# Nanobody variants against rice glutaredoxin-C6

Target, glutaredoxin-C6 from Oryza sativa subsp. japonica: MALAKAKETVASAPVVVYSKSYCPFCVRVKKLFEQLGATFKAIELDGESDGSELQSALAEWTGQRTVPNVFINGKHIGGCDDTLALNNEGKLVPLLTEAGAIASSAKTTITA

Starting nanobody: EVQLLESGGGEVQPGGSLRLSCAASGFTFSINSMSWYRQAPGKQREWVSVINSRGRTHYAESVKGRFTISRDNAKNTLYLQMSSLRAEDTAVYYCAKLKLGRRSVDLYWGQGTLVTVKP

In silico complex, binder last:
Amino acid sequence: MALAKAKETVASAPVVVYSKSYCPFCVRVKKLFEQLGATFKAIELDGESDGSELQSALAEWTGQRTVPNVFINGKHIGGCDDTLALNNEGKLVPLLTEAGAIASSAKTTITA
Amino acid sequence: EVQLLESGGGEVQPGGSLRLSCAASGFTFSINSMSWYRQAPGKQREWVSVINSRGRTHYAESVKGRFTISRDNAKNTLYLQMSSLRAEDTAVYYCAKLKLGRRSVDLYWGQGTLVTVKP
């Protein structure tokens, strides 16, 4: 069931980005998370055999058909503009930190 | 009801230090991330620092290396140790907690405490 699969995936990681591999807005969101040091799981709908069914289920569940379709700590955040807005308002890093998405385990950051 | 009460602001010379405190009540402090924001006169409120329930911290680039966020879960208190203060750090500082609605990400704010770095 595509909806159940989507909900399980959203629960499986602190950040889930439904994406299409060629989408410039999806790339922009992924780069933002990378720049923030956030761990995220990207689901490339154009590479999934059930990608259109998943996208339709996401639209029914969240009201958003478009990609990127971003979830943090199970909460639907929205698309690229919504994610960038949270960042500009200073809310994205606190949200990612609460979700446990910003971890330094694999990356060395020089802190003073 | 969520209540956040900042204190410790004041006037300080450039290069000086201050420690801000935030007394929290009305929610389970120990499992929530807590943040500091600031608003300088005529500017938008900006994020300064965050600490999660396990003590992991992050800082805005403008304060990294000068400010230290910390928490005391037994006292339900958030702290911000500020050092090497500069004129551009002059602002009202706010303690904040995420307020997650069904379709919104917002913040609970305290009343703020004024920090003035005199030129």
């Amino acid at each position: 069931m595509a909806l159940a699969k989507a909900k399980e995936t959203v629960a499986s990681a602190p950040v889930v980005v439904y994406s299409k591999s060629y989408c410039p807005f999806c790339v922009r969101v992924k780069k933002l998370f990378e720049q923030l040091g956030a761990t995220f799981k990207a689901i490339e709908l154009d590479g999934e055999s059930d990608g259109s069914e998943l996208q339709s289920a996401l639209a029914e569940w969240t009201g958003q058909r478009t990609v990127p379709n971003v979830f943090i700590n199970g909460k639907h955040i929205g698309g690229c503009d919504d994610t960038l807005a949270l960042n500009n308002e200073g809310k994205l890093v606190p949200l990612l930190t609460e979700a446990g998405a910003i971890a330094s385990s694999a990356k060395t950051t020089i802190t003073a | 009801e969520v209540q956040l009460l900042e204190s410790g602001g004041g006037e300080v010379q450039p290069g000086g230090s201050l420690r801000l405190s935030c007394a929290a009540s009305g929610f389970t402090f120990s499992i929530n991330s807590m943040s500091w924001y600031r608003q300088a006169p005529g500017k938008q409120r900006e994020w300064v620092s965050v600490i999660n329930s396990r003590g992991r911290t992050h800082y805005a680039e403008s304060v990294k290396g000068r400010f230290t966020i910390s928490r005391d879960n037994a006292k339900n208190t958030l702290y911000l140790q500020m050092s090497s203060l500069r004129a551009e750090d002059t602002a009202v500082y706010y303690c904040a907690k995420l307020k997650l609605g069904r379709r919104s990400v917002d913040l609970y704010w305290g009343q703020g405490t004024l920090v003035t770095v005199k030129p």

The site centered on the target's largely helical stretch from L86 to E98, flanked by its strand residue K75 and loop residue I102. The nanobody met it with all three CDRs and framework residues Y37 and W47. Numbering is sequential along each chain, not by an antibody scheme, and residues belong to the binder unless assigned to the target.

All structures and binding outcomes came from predictions of the complex, not from measurement. Each variant was made from and compared with the template, the best design up to that point.

## R102S

R102 in CDR3 made a backbone hydrogen bond to target K75. Serine was disfavored by the calculation. No reliable pose emerged, and since serine retains the same backbone groups, that bond does not explain the result.

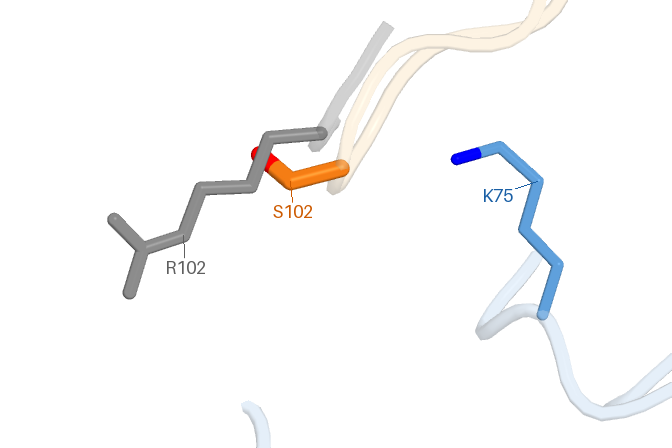
R102S beside target K75, with the old side chain gray, the new one orange and target residues blue. Only one of the repeated predictions is pictured each time, with dashes for its possible hydrogen bonds; the discussion ignores those that don't recur across predictions.

## V50R/N52H/L98Y

V50 rested on target P94 and T97, N52 on target T97, and L98 on target L95 and E98. By the model, this variant was less likely to bind. Its placement was uncertain, perhaps because larger side chains crowded the helix.

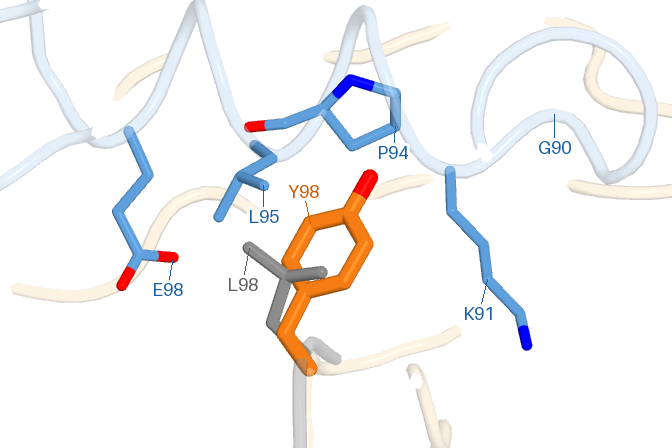
L98Y, laid onto the template's pose, near target P94, L95 and E98.

## S33N

S33 in CDR1 sat against target E98. The calculation disfavored asparagine and gave no dependable complex. There may have been too little room for the longer amide.

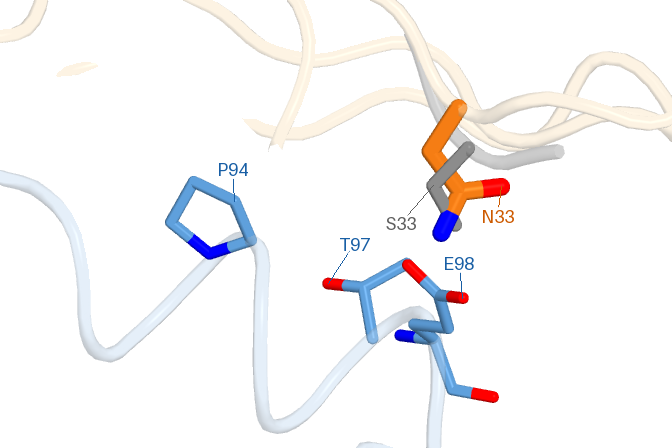
S33N near target P94, T97 and E98.

## V50P/R56L/L98D

V50 and L98 lay on the target helix, while R56 skimmed target T97 and I102 to S104. The combination was modelled as less likely to bind, with no settled pose. Proline may have distorted the backbone, or aspartate may have been repelled by target E98.

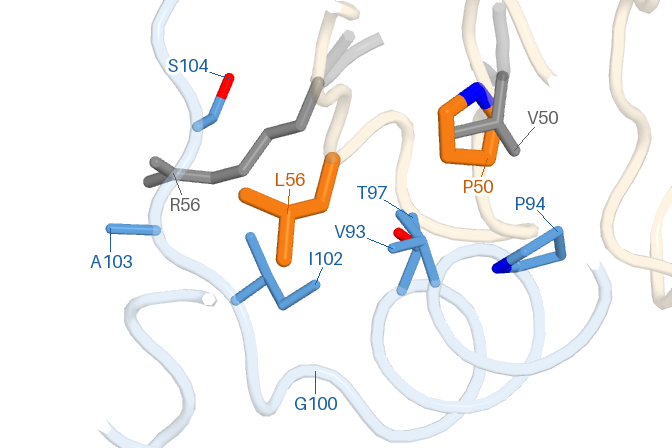
R56L and V50P near target P94, T97 and I102.

## S33A/R56S

S33 contacted target E98, and R56 only grazed target T97 and the loop beyond it. The calculation strongly favored this pair, which became the template. A33 still met target E98, and S56 stayed peripheral. Removing a hydroxyl from a close contact or trimming a flexible, charged side chain could have helped, but neither mutation was tested alone.

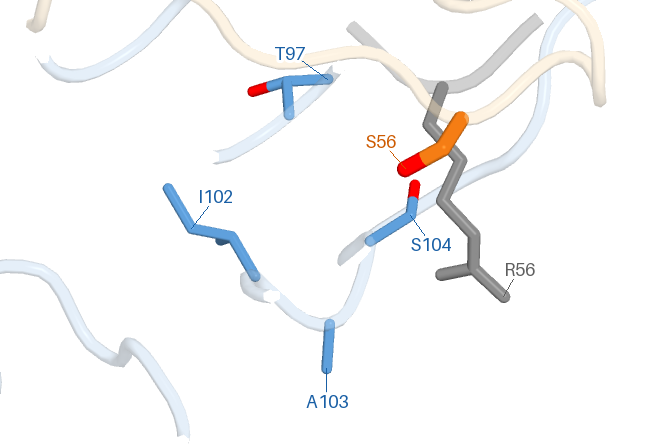
R56S near target T97, I102, A103 and S104.

## S53Y/G55D/T57V

In CDR2, S53 and G55 brushed target I110, while T57 hydrogen-bonded to target S104 and A106 and leaned on target T108. The model rated this variant far less likely to bind. It could not be placed reliably, possibly because added bulk or the loss of glycine strained the CDR2 turn.

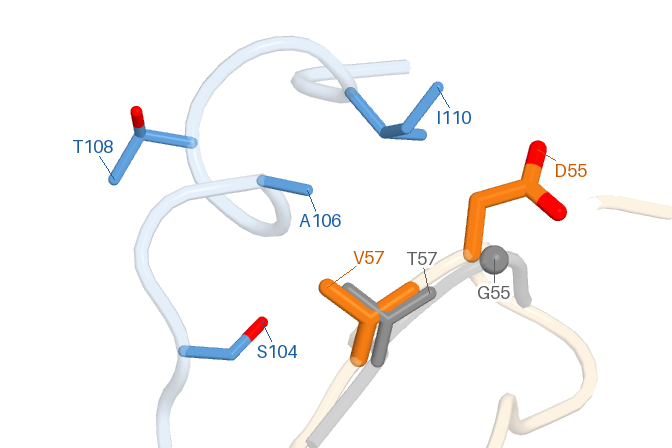
T57V and G55D near target S104, A106, T108 and I110.

## R54I/L98W

R54 scarcely reached target I110, whereas L98 pressed against target L95 and E98. The pair was heavily disfavored by the calculation, leaving no trustworthy pose. Tryptophan was plausibly too large for the leucine's space, though R54I may also have contributed.

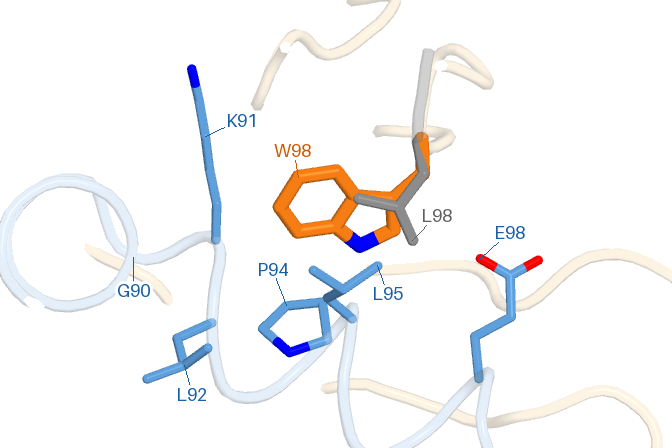
L98W, laid onto the template's pose, near target P94, L95 and E98.

## N32D/H58G/D106T

N32 lightly touched target E98, H58 covered target V93, T97 and I102, and D106 formed a salt bridge with target K91. Binding became much less likely, by the model, and the complex was poorly defined. Lost packing, the missing charge pair and a new acid near target E98 were all possible causes.

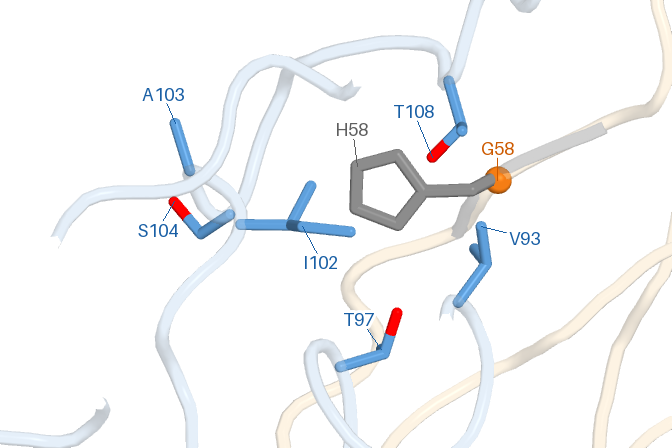
H58G near target V93, T97 and I102.

## L107Y

L107 in CDR3 lay against target K91. Tyrosine was strongly disfavored by the calculation, and no clear pose remained. Leucine probably suited the lysine's hydrocarbon stem better than a long, rigid ring did.

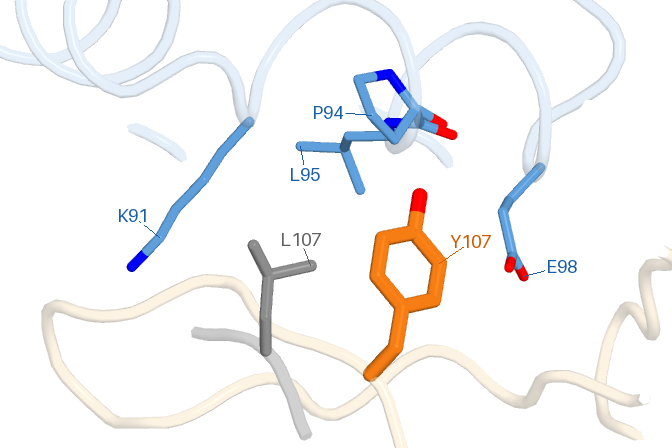
L107Y near target K91, P94, L95 and E98.

## H58V

H58 contacted target V93, T97 and I102. With valine, the model found binding far more likely, and the mutation was carried forward. V58 kept those partners, while A33 gained a backbone hydrogen bond to target E98. A compact nonpolar side chain probably matched this mostly hydrophobic patch better than imidazole and let the binder settle against the helix.

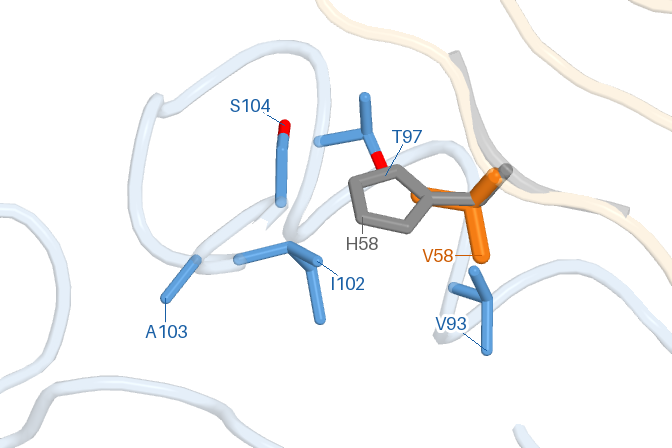
H58V near target V93, T97 and I102.

## R103T/V105D

R103 grazed target K75. V105 nestled against target K75 and L86, and its backbone hydrogen-bonded to target K91. The calculation sharply disfavored the pair and produced no credible arrangement. Partly burying a carboxylate beside target L86 may have been costly, although V105D was not isolated.

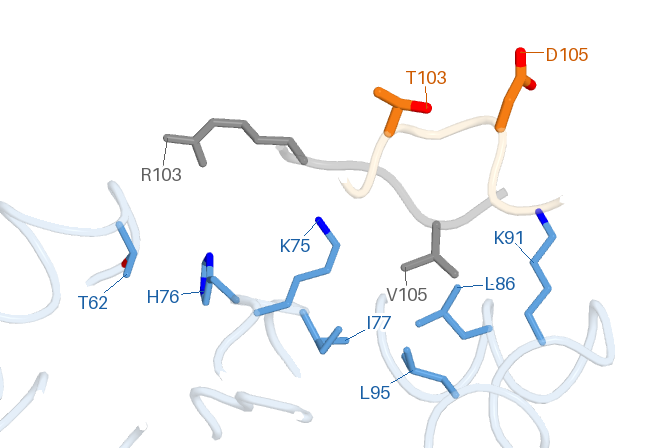
V105D and R103T, laid onto the template's pose, near target K75, L86 and K91.

## S56V/G101R/R103K

S56 made marginal contact with target T97, I102 and S104. G101 hydrogen-bonded through its backbone to target K75, which R103 only brushed. This variant was favored by the calculation and became the template. R101 kept the backbone bond, V56 and K103 remained marginal, and V58 lost its packing against target T97. These contacts did not explain the gain.

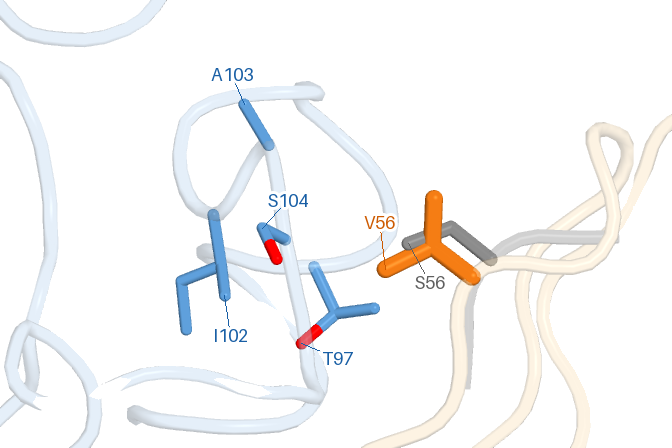
S56V near target T97, I102, A103 and S104.

## V105Q

V105 still sat against target K75 and L86, with its backbone bonded to target K91. Glutamine made the nanobody far less likely to bind, by the model. No pose could be trusted. Together with the earlier aspartate variant, this suggested a need for a small nonpolar side chain here.

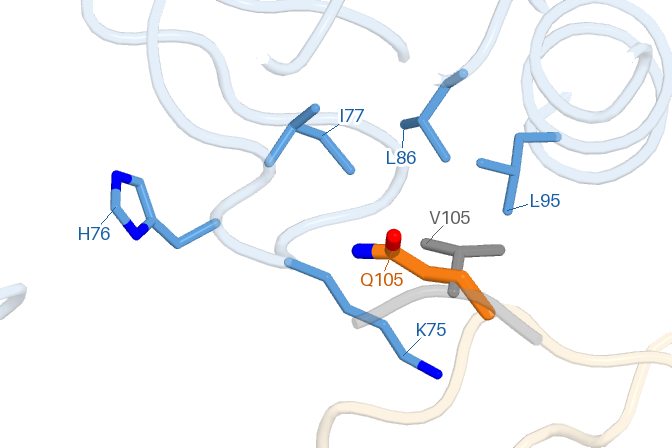
V105Q near target K75, L86 and L95.

## N52Y/V56M/K103D

N52 touched target T97 and hydrogen-bonded to its backbone, while V56 skirted target T97, I102 and A103, and K103 skirted target K75. The calculation strongly disfavored the set, leaving its position unresolved. Tyrosine may have been unable to replace the short amide's bond, though the other mutations could share the blame.

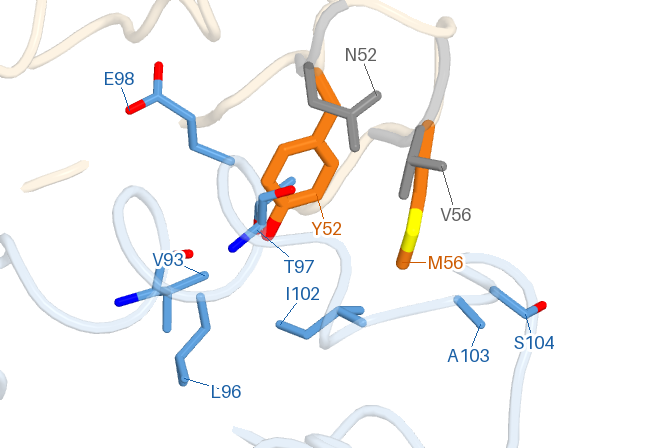
V56M and N52Y, laid onto the template's pose, near target T97, E98 and I102.

## T57A

In this template, T57 hydrogen-bonded to target S105 through both backbone and side chain. Alanine was about equally likely to bind, by the model, so the template stayed. A57 lost those bonds and only grazed target T108, suggesting that bonds to the target's tail contributed little.

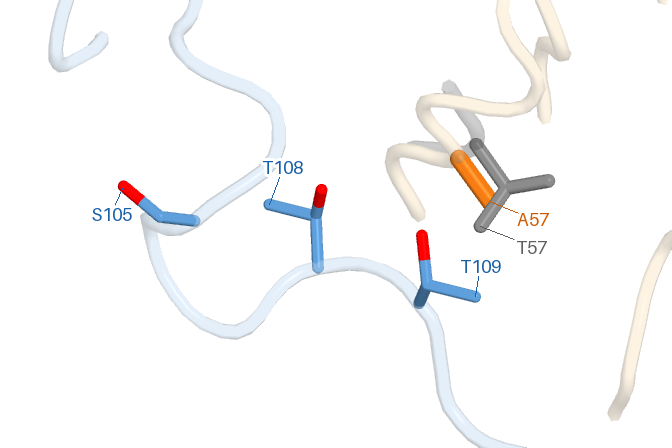
T57A near target S105, T108 and T109.

## A33K/L100Y

A33 met target E98 through packing and a backbone hydrogen bond, and L100 lay along target K75. This pair was greatly disfavored by the calculation and lacked a convincing pose. Lysine could in principle pair with target E98 but, like asparagine, may not have fitted. The effect of L100Y could not be separated.

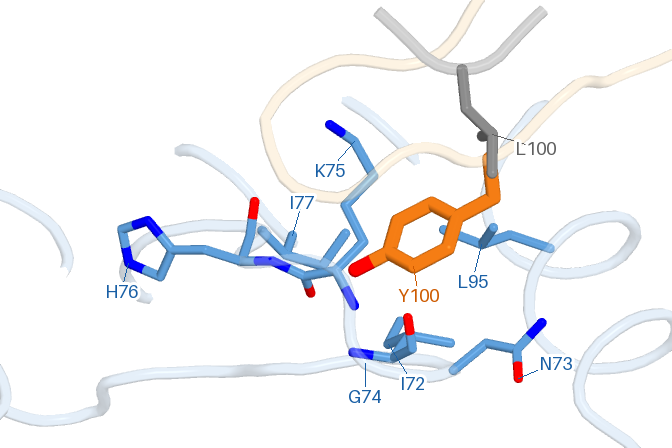
L100Y, laid onto the template's pose, near target N73, G74 and K75.

## L98S/S104E

L98 spanned target P94, L95 and E98, while S104 hardly reached target K75. The model judged binding much less likely. The pose shifted, S98 only brushed target E98, and E104 stayed peripheral. The backbone bonds from A33 to target E98 and from R102 to target K75 were lost. Removing leucine's packing probably loosened the wider interface, though S104E may have played a part.

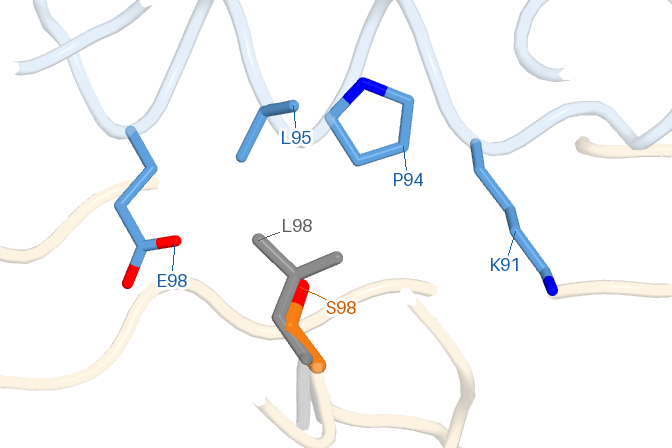
L98S near target K91, P94, L95 and E98.

## The final template and what the target wants

The best design carried S33A/R56V/H58V/G101R/R103K. It had a confidently predicted interface and was strongly favored over the start by the calculation.

Final sequence: EVQLLESGGGEVQPGGSLRLSCAASGFTFSINAMSWYRQAPGKQREWVSVINSRGVTVYAESVKGRFTISRDNAKNTLYLQMSSLRAEDTAVYYCAKLKLRRKSVDLYWGQGTLVTVKP

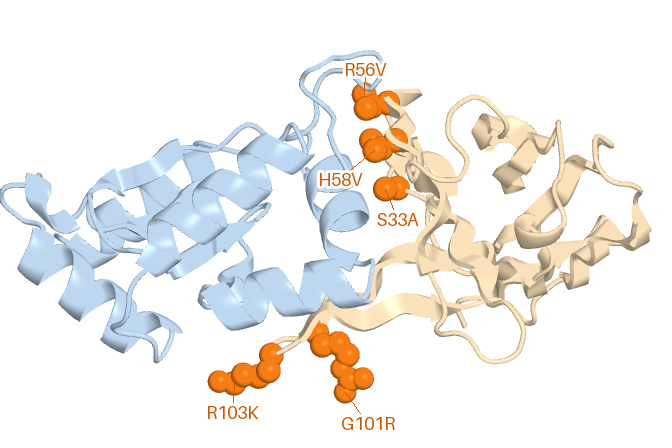
The final complex, with the target pale blue, the binder pale orange and side chains that differ from the start as orange spheres.

The predictions favored closely fitting, mostly nonpolar side chains along the target helix: A33 on target E98, V50 on target P94 and T97, V58 on target V93, and L98 across target P94, L95 and E98. Of the retained mutations, only H58V was shown to help on its own. Aromatic Y37 and W47, never varied, covered the area around target G90, and the amide of N52 bonded to the backbone of target T97.

In CDR3, the favored arrangement put aliphatic L100, V105 and L107 against the target patch formed by K75, L86 and K91. The backbones of residues 101 and 102 bonded to target K75, and acidic D106 paired with target K91.

Single mutations argued, in the model, against asparagine at binder position 33, serine at 102, glutamine at 105 and tyrosine at 107. Every variant replacing V50, N52 or L98 was also disfavored, though always with other mutations present. Peripheral positions 56 and 57 appeared more tolerant. Overall, the predictions favored preserving the snug hydrophobic center and keeping extra bulk and charge out of it.